Designing a minibinder against a Segetibacter response regulator

A histidine sits on a strand of the target, beside aromatic neighbors and between helices, offering a ring that can both pack and form hydrogen bonds. The target is a two-component system response regulator from Segetibacter, possibly just one domain of it.

Target sequence: MLYNYKQIVIADDDEDDIAMFKEAVAEVCPAVDVLVAENGVELLSLIDEIPKPNAILLDLNMPLKSGKDCLVEIRAKEEFDIVPIGMLSTSDTKSEIDYCLKKGANHYFVKPHSFEGMKSIVTAICNGVLTQRI

Starting minibinder, 69 residues: SYKEAIELIEKELEKNSSPDFLKNAKYALIVAYGNDPGQRARAKEALKKVKAKSKSRVTNVQIDFLLEQ

Modelled complex:
Amino acid sequence: MLYNYKQIVIADDDEDDIAMFKEAVAEVCPAVDVLVAENGVELLSLIDEIPKPNAILLDLNMPLKSGKDCLVEIRAKEEFDIVPIGMLSTSDTKSEIDYCLKKGANHYFVKPHSFEGMKSIVTAICNGVLTQRI
Amino acid sequence: SYKEAIELIEKELEKNSSPDFLKNAKYALIVAYGNDPGQRARAKEALKKVKAKSKSRVTNVQIDFLLEQ
Repeated sequence: MLYNYKQIVIADDDEDDIAMFKEAVAEVCPAVDVLVAENGVELLSLIDEIPKPNAILLDLNMPLKSGKDCLVEIRAKEEFDIVPIGMLSTSDTKSEIDYCLKKGANHYFVKPHSFEGMKSIVTAICNGVLTQRI
Repeated sequence: SYKEAIELIEKELEKNSSPDFLKNAKYALIVAYGNDPGQRARAKEALKKVKAKSKSRVTNVQIDFLLEQ
């Protein structure tokens, strides 16, 4: 819910995608603070050092540790069972989507080609799409 | 209200099959499903209608995953 979200972590090594996501958050749910990790190792270190975020967004293709590996590692941590995880990927193959959902991702988003598409994703997140179906 | 949101989506589904509409309808129906237990069955049926019109693999796989739960 927009008024309940305070903090989202995004893990993505693409500066343009991060900038687009942050701009969409600033327009759609400006009270939300966005924390950035630029690779999977940085993500895992960050989430161990901060209060539990309201949601984590994982890019699948990151250097050092992939988003799929991060998903598995985060879901192995019992304290993170309730933290929603959204995948954000350029891939739309059935096998990748199925794998991520079965491993505990709450939703799978295909990276949009436009700012309007990113705002649609952010709107859905801030309205609670990630908190369904755990 | 979630009931009103579902009704608007159901009506628009009769005439709109654009990918953007179907994607956003999926998001709204998932939110309604989770937040209003009284509308859960209706939201699930509407999600089936979205899938029936959708050519999007991610939309269809996501809906299948939800419906199997």

All structures and binding outcomes here are computed estimates, and none has been measured. The binder meets the site around target H107 with its second and fourth helices. Each variant is a single edit to the running best, which begins as the starting design.

Binder G34, in helix 2, makes a backbone hydrogen bond to target Q132. Would you keep G34H or drop it? Drop it; predicted binding suffers. The variant has no reliable docked position, perhaps because a ring cannot fit where the backbone comes so close to the target.

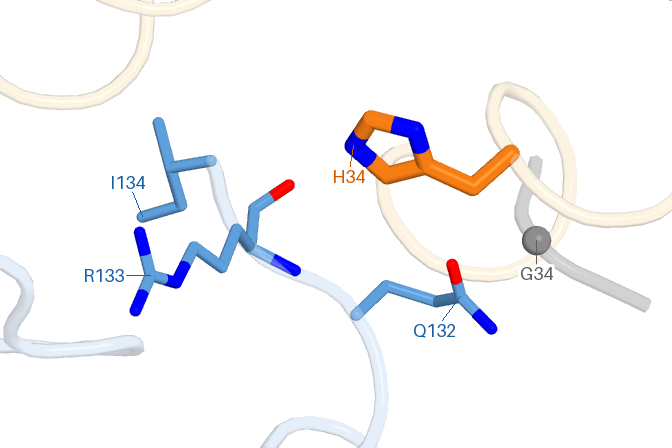
G34H near target Q132, R133 and I134, with the old side chain gray, the new one orange and target residues blue, as in all close-ups. Only one of the repeated predictions is pictured each time, with dashes for its possible hydrogen bonds; the text follows the consensus of the predictions, so the two can differ.

Binder N35, in helix 2, only grazes target Q132. Is N35K at least as good as the running best? Yes, it about matches it in predicted binding, but is not carried forward. The lysine packs against target Y3 and hydrogen bonds to it, which may just offset the cost of pinning down a flexible chain.

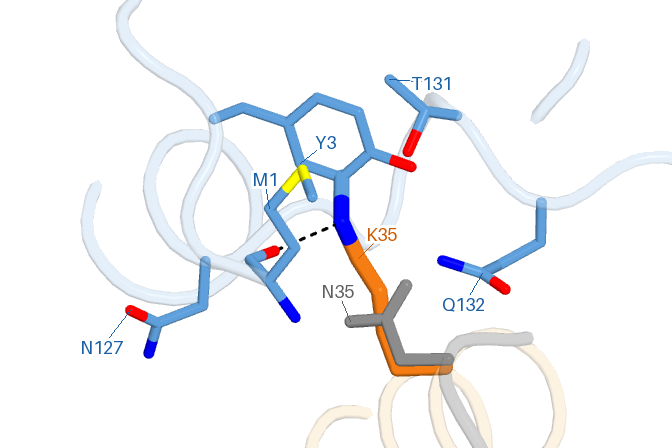
N35K near target Y3, N127 and Q132.

Binder Y33, also in helix 2, hardly reaches target R133. How does Y33R change affinity? The prediction is a large drop, with no trustworthy pose. Arginine may be repelled by R133, or the tyrosine may support the binder's own fold.

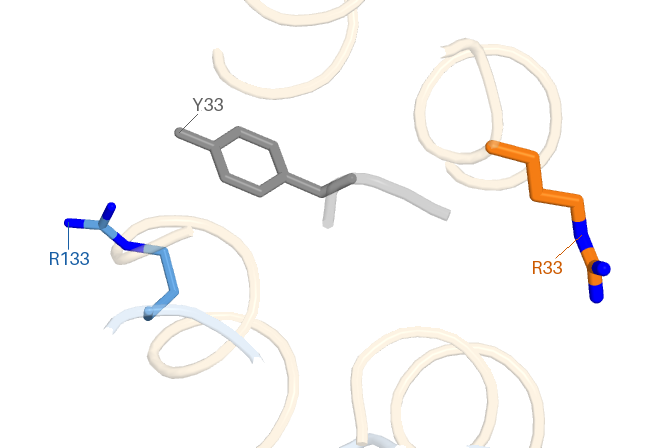
Y33R laid onto the earlier design's pose, beside target R133.

Binder R57, in helix 4, forms a salt bridge and a hydrogen bond with target D92, the latter to its backbone, and rests against target T93 and K94. How should R57V rank against the running best? Above it in predicted binding, so it becomes the running best. Valine keeps only the K94 contact, and binder F65 loses touch with target K102. Removing a positive charge beside K94 may be worth more than an exposed salt bridge.

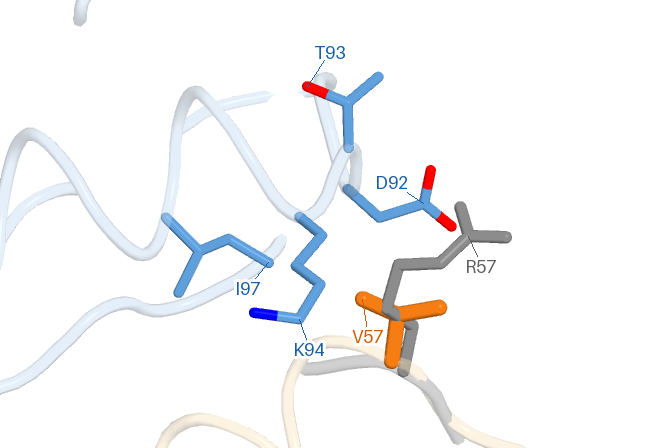
R57V near target D92, T93 and K94.

Binder F65, in helix 4, lies against target L101. Does binding go down after F65Y? No, it is predicted to stay level, and F65 remains. Tyrosine hydrogen bonds to the L101 backbone and also reaches target K102 and I134. The ring common to both residues probably does the useful work.

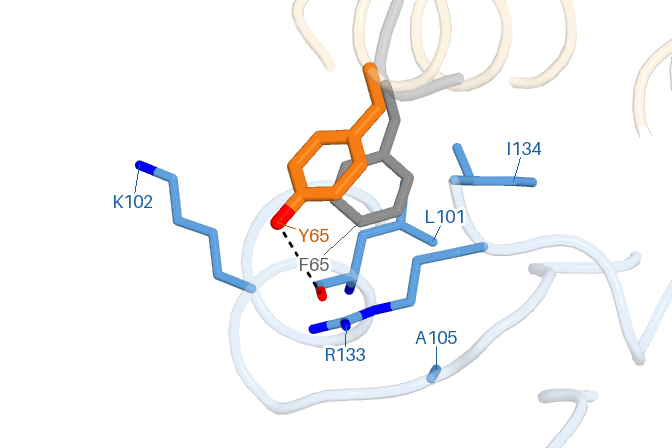
F65Y near target L101, K102 and I134.

Binder V31, in helix 2, nestles against target N127 and V129. Does V31Y strengthen, weaken or preserve binding? It weakens it greatly, by this estimate. No convincing complex emerges, suggesting that a space suited to valine cannot take a large ring.

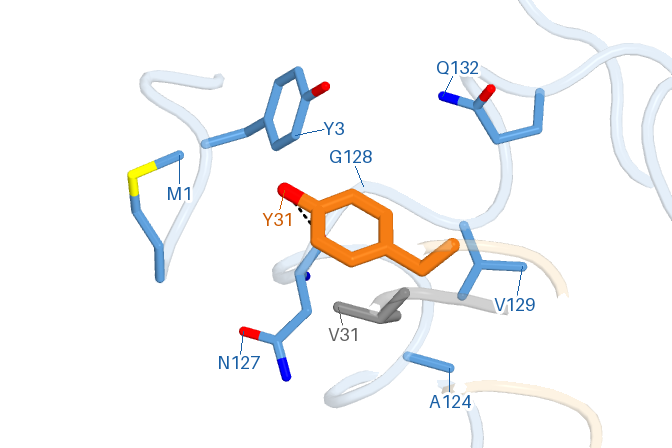
V31Y near target N127, G128 and V129.

Binder V61, in helix 4, touches target K94 and I97. Is V61P one to keep or drop? Drop it; predicted binding suffers badly. The binder's placement becomes uncertain. Proline lacks the backbone hydrogen a helix needs and probably distorts this stretch of the interface.

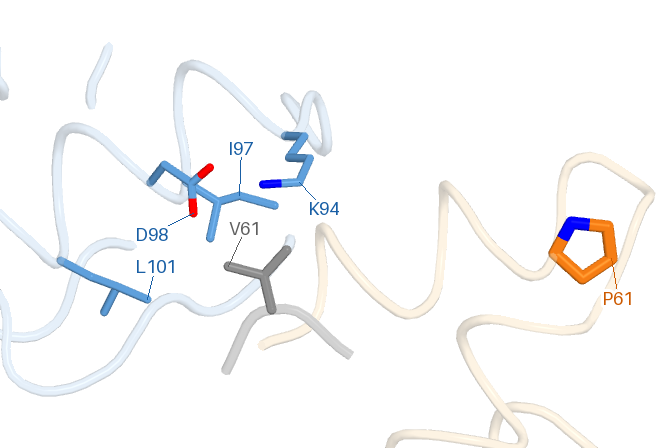
V61P laid onto the earlier design's pose, near target K94 and I97.

Binder I30, in helix 2, leans on target V129 and Q132. Does I30Y clear the bar set by the running best? Yes, it is predicted to surpass it, and takes its place. Tyrosine keeps V129 and trades Q132 for target H107. Binder Q62 gains a hydrogen bond to H107 and packing with target Y108, while binder F65 regains target K102. The broad ring likely covers the histidine in a way isoleucine cannot.

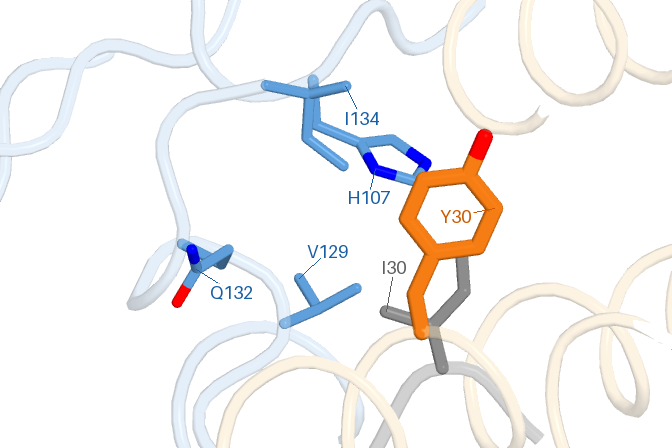
I30Y near target H107, V129 and Q132.

Binder K26, in helix 2, makes only glancing contact with target H107. What does K26E do to affinity? It is predicted to raise it, and the edit joins R57V and I30Y in the running best. Glutamate hydrogen bonds to H107. Binder Q62 gives up its own bond to H107 and its Y108 packing for contact with target L101, and binder F65 leaves K102 again. A carboxylate is plausibly a better partner for histidine than a positive group.

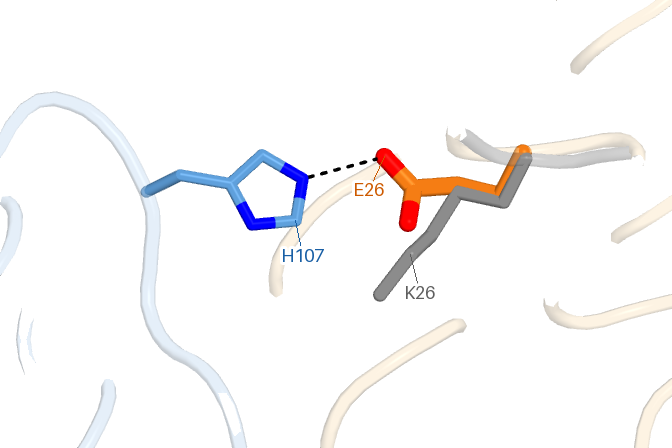
K26E beside target H107.

Binder Y27, in helix 2, sits against target H107, F109, I121 and A124. Where does Y27F rank? Level with the running best in predicted binding, so Y27 stays. Phenylalanine touches the same residues, suggesting that this largely hydrophobic patch has little use for the hydroxyl.

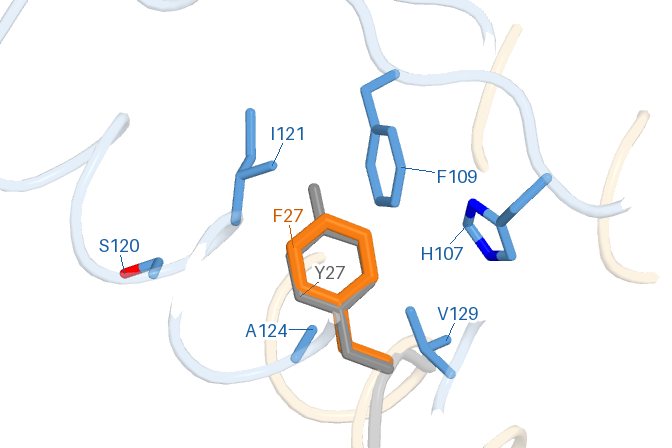
Y27F near target H107, F109, I121 and A124.

Binder Q62, in helix 4, contacts target L101 and H107 and hydrogen bonds to the backbone of target Y108. Does binding fall with Q62I? Yes, it is predicted to fall. Isoleucine packs against L101, H107 and Y108 but cannot make that bond, probably leaving a polar backbone group covered and unpaired.

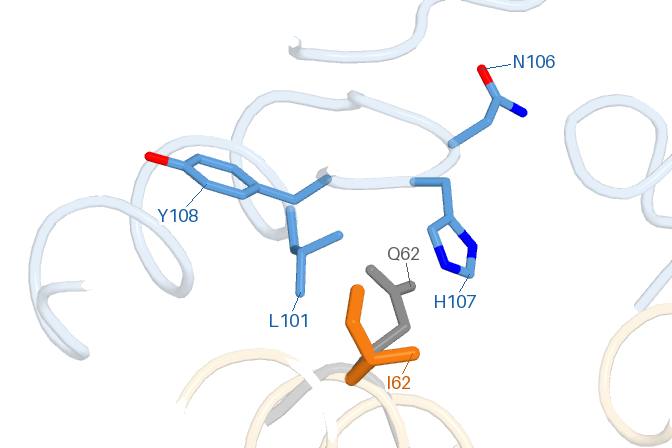
Q62I near target L101, H107 and Y108.

Binder V57 rests on target K94. What is the best estimate for V57R, which restores the original residue? It weakens binding, by this estimate, so valine stays. The salt bridge and backbone bond to target D92 return, as does contact with target T93, and binder Q62 adds a bond to H107 and packing with Y108. Arginine's charge and flexibility apparently still cost more than these contacts repay.

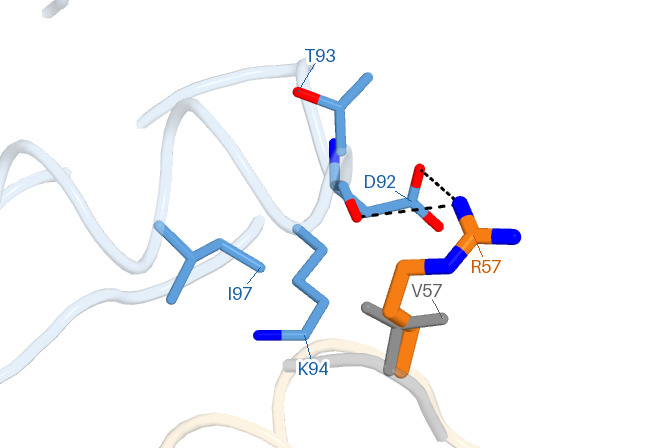
V57R near target D92, T93 and K94.

Binder Y2, in helix 1, just brushes target L2. Would you keep Y2F? Either way; predicted binding doesn't shift, and Y2 is retained. Phenylalanine makes no lasting contact with the target, as might be expected at the fringe of the interface.

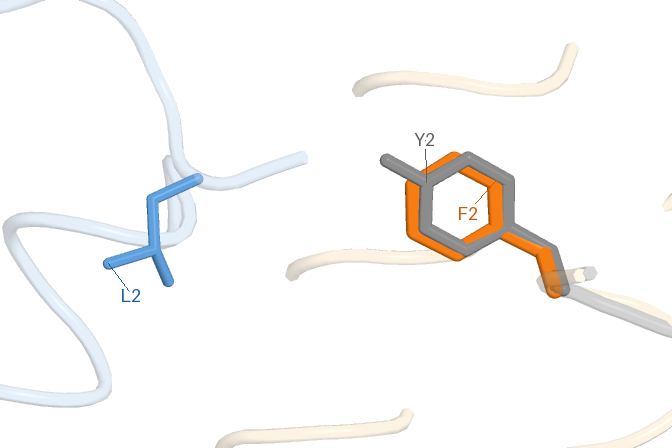
Y2F near target L2.

Binder E26 hydrogen bonds to target H107. Does E26G at least match the running best? No, its predicted binding falls short. Glycine has no stable hold on the target, and binder Y27 loses H107 too. Binder Q62 shifts from L101 to H107 bonding and Y108 packing, and binder F65 reaches K102, but these apparently cannot replace the carboxylate. Glycine may also loosen the helix.

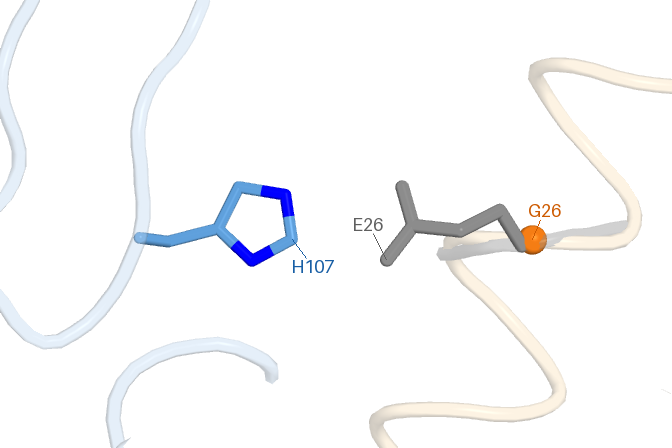
E26G beside target H107.

Binder V58, in helix 4, fits against target I97, Y108 and V110. How does V58L affect affinity? It is predicted to lower it sharply. Leucine adds target F109 and binder Q62 bonds to H107, but binder E26 and Y27 both lose that histidine. The wider branched tip may lever the binder out of its preferred seat.

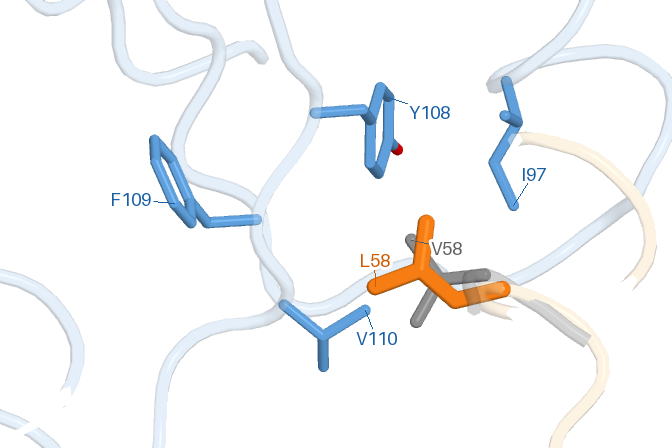
V58L near target I97, Y108, F109 and V110.

Starting again from binder V58 on target I97, Y108 and V110, how should V58E be ranked? Level with the running best in predicted binding, and V58 stays. Glutamate retains only V110, while binder Q62 gains a bond to the backbone of target N106. The contacts do not readily explain the tie, though a flexible chain might bend away where leucine cannot.

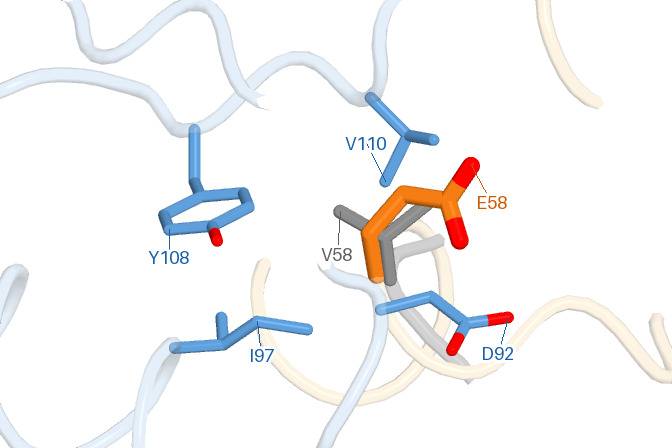
V58E near target I97, Y108 and V110.

Binder E26 still holds its hydrogen bond to target H107. Does binding go down with E26R? Yes, the prediction goes down. Arginine also bonds to H107, but binder Y27 loses H107 and binder Y30 loses target V129, while binder Q62 and F65 gain contacts with H107, Y108 and K102. A hydrogen bond alone seems insufficient: the long, positive chain may unsettle the neighboring rings.

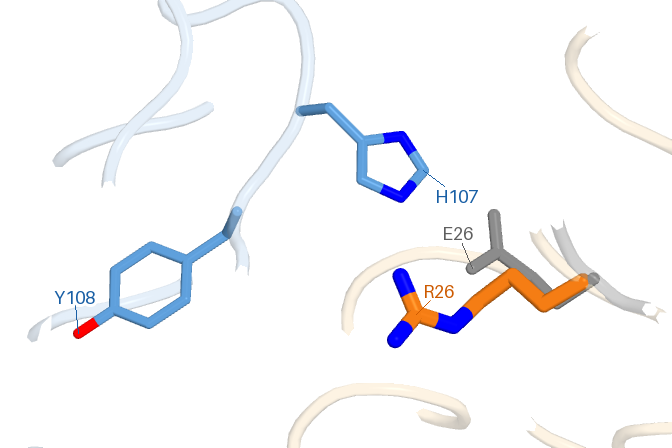
E26R near target H107 and Y108.

Binder Y30 spans target H107 and V129. Would Y30Q strengthen, weaken or preserve binding? Weaken it, by this estimate. Glutamine only skims both residues, although binder Q62 gains a bond to H107. This supports the idea that position 30 benefits from a broad aromatic face.

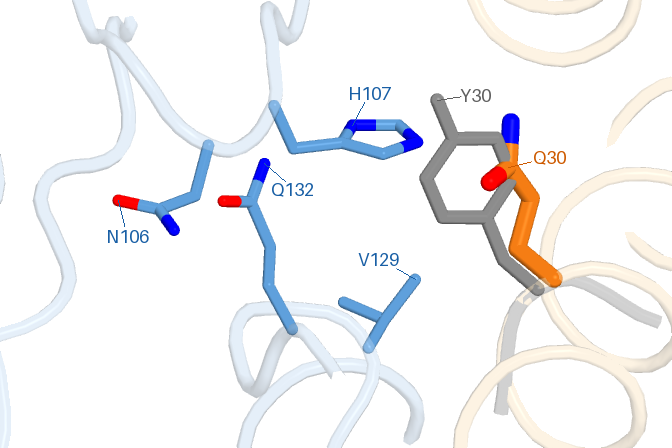
Y30Q near target H107 and V129.

The best design overall carries K26E+I30Y+R57V. Its predicted binding is far better than that of the starting design, and its interface is modelled with confidence.

Final sequence: SYKEAIELIEKELEKNSSPDFLKNAEYALYVAYGNDPGQRARAKEALKKVKAKSKSVVTNVQIDFLLEQ

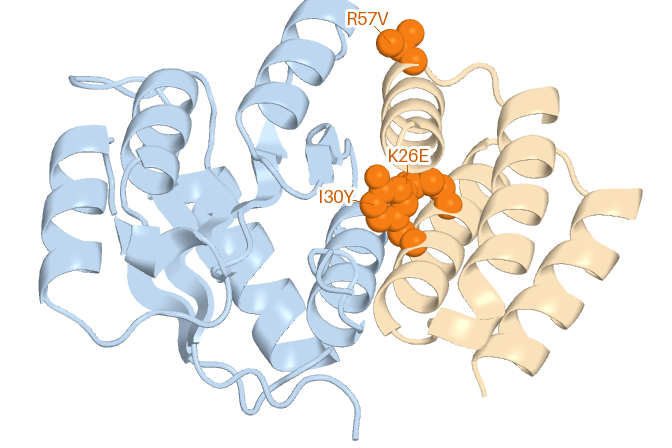
The final complex, with the target pale blue, the binder pale orange and the side chains that differ from the start as orange spheres.

What does this target want from a binder? On helix 2, the predictions favor surrounding target H107 with glutamate at binder position 26, tyrosine at 30, and tyrosine or phenylalanine at 27, which also covers target F109, I121 and A124. They favor staying small nearby, with valine at 31 against target N127 and V129, and glycine at 34.

On helix 4, they favor valines at binder positions 57, 58 and 61 along target K94, I97, Y108 and V110, although glutamate is tolerated at 58. Glutamine at 62 supplies the bond to the target Y108 backbone, and an aromatic ring at 65 covers target L101. The edits tried at binder positions 2 and 35 make little difference.

The predictions disfavor arginine at binder positions 26, 33 and 57, lysine or glycine at 26, glutamine at 30, the rings tried at 31 and 34, leucine at 58, proline at 61 and isoleucine at 62. Extra contacts, even a salt bridge, do not by themselves improve predicted binding.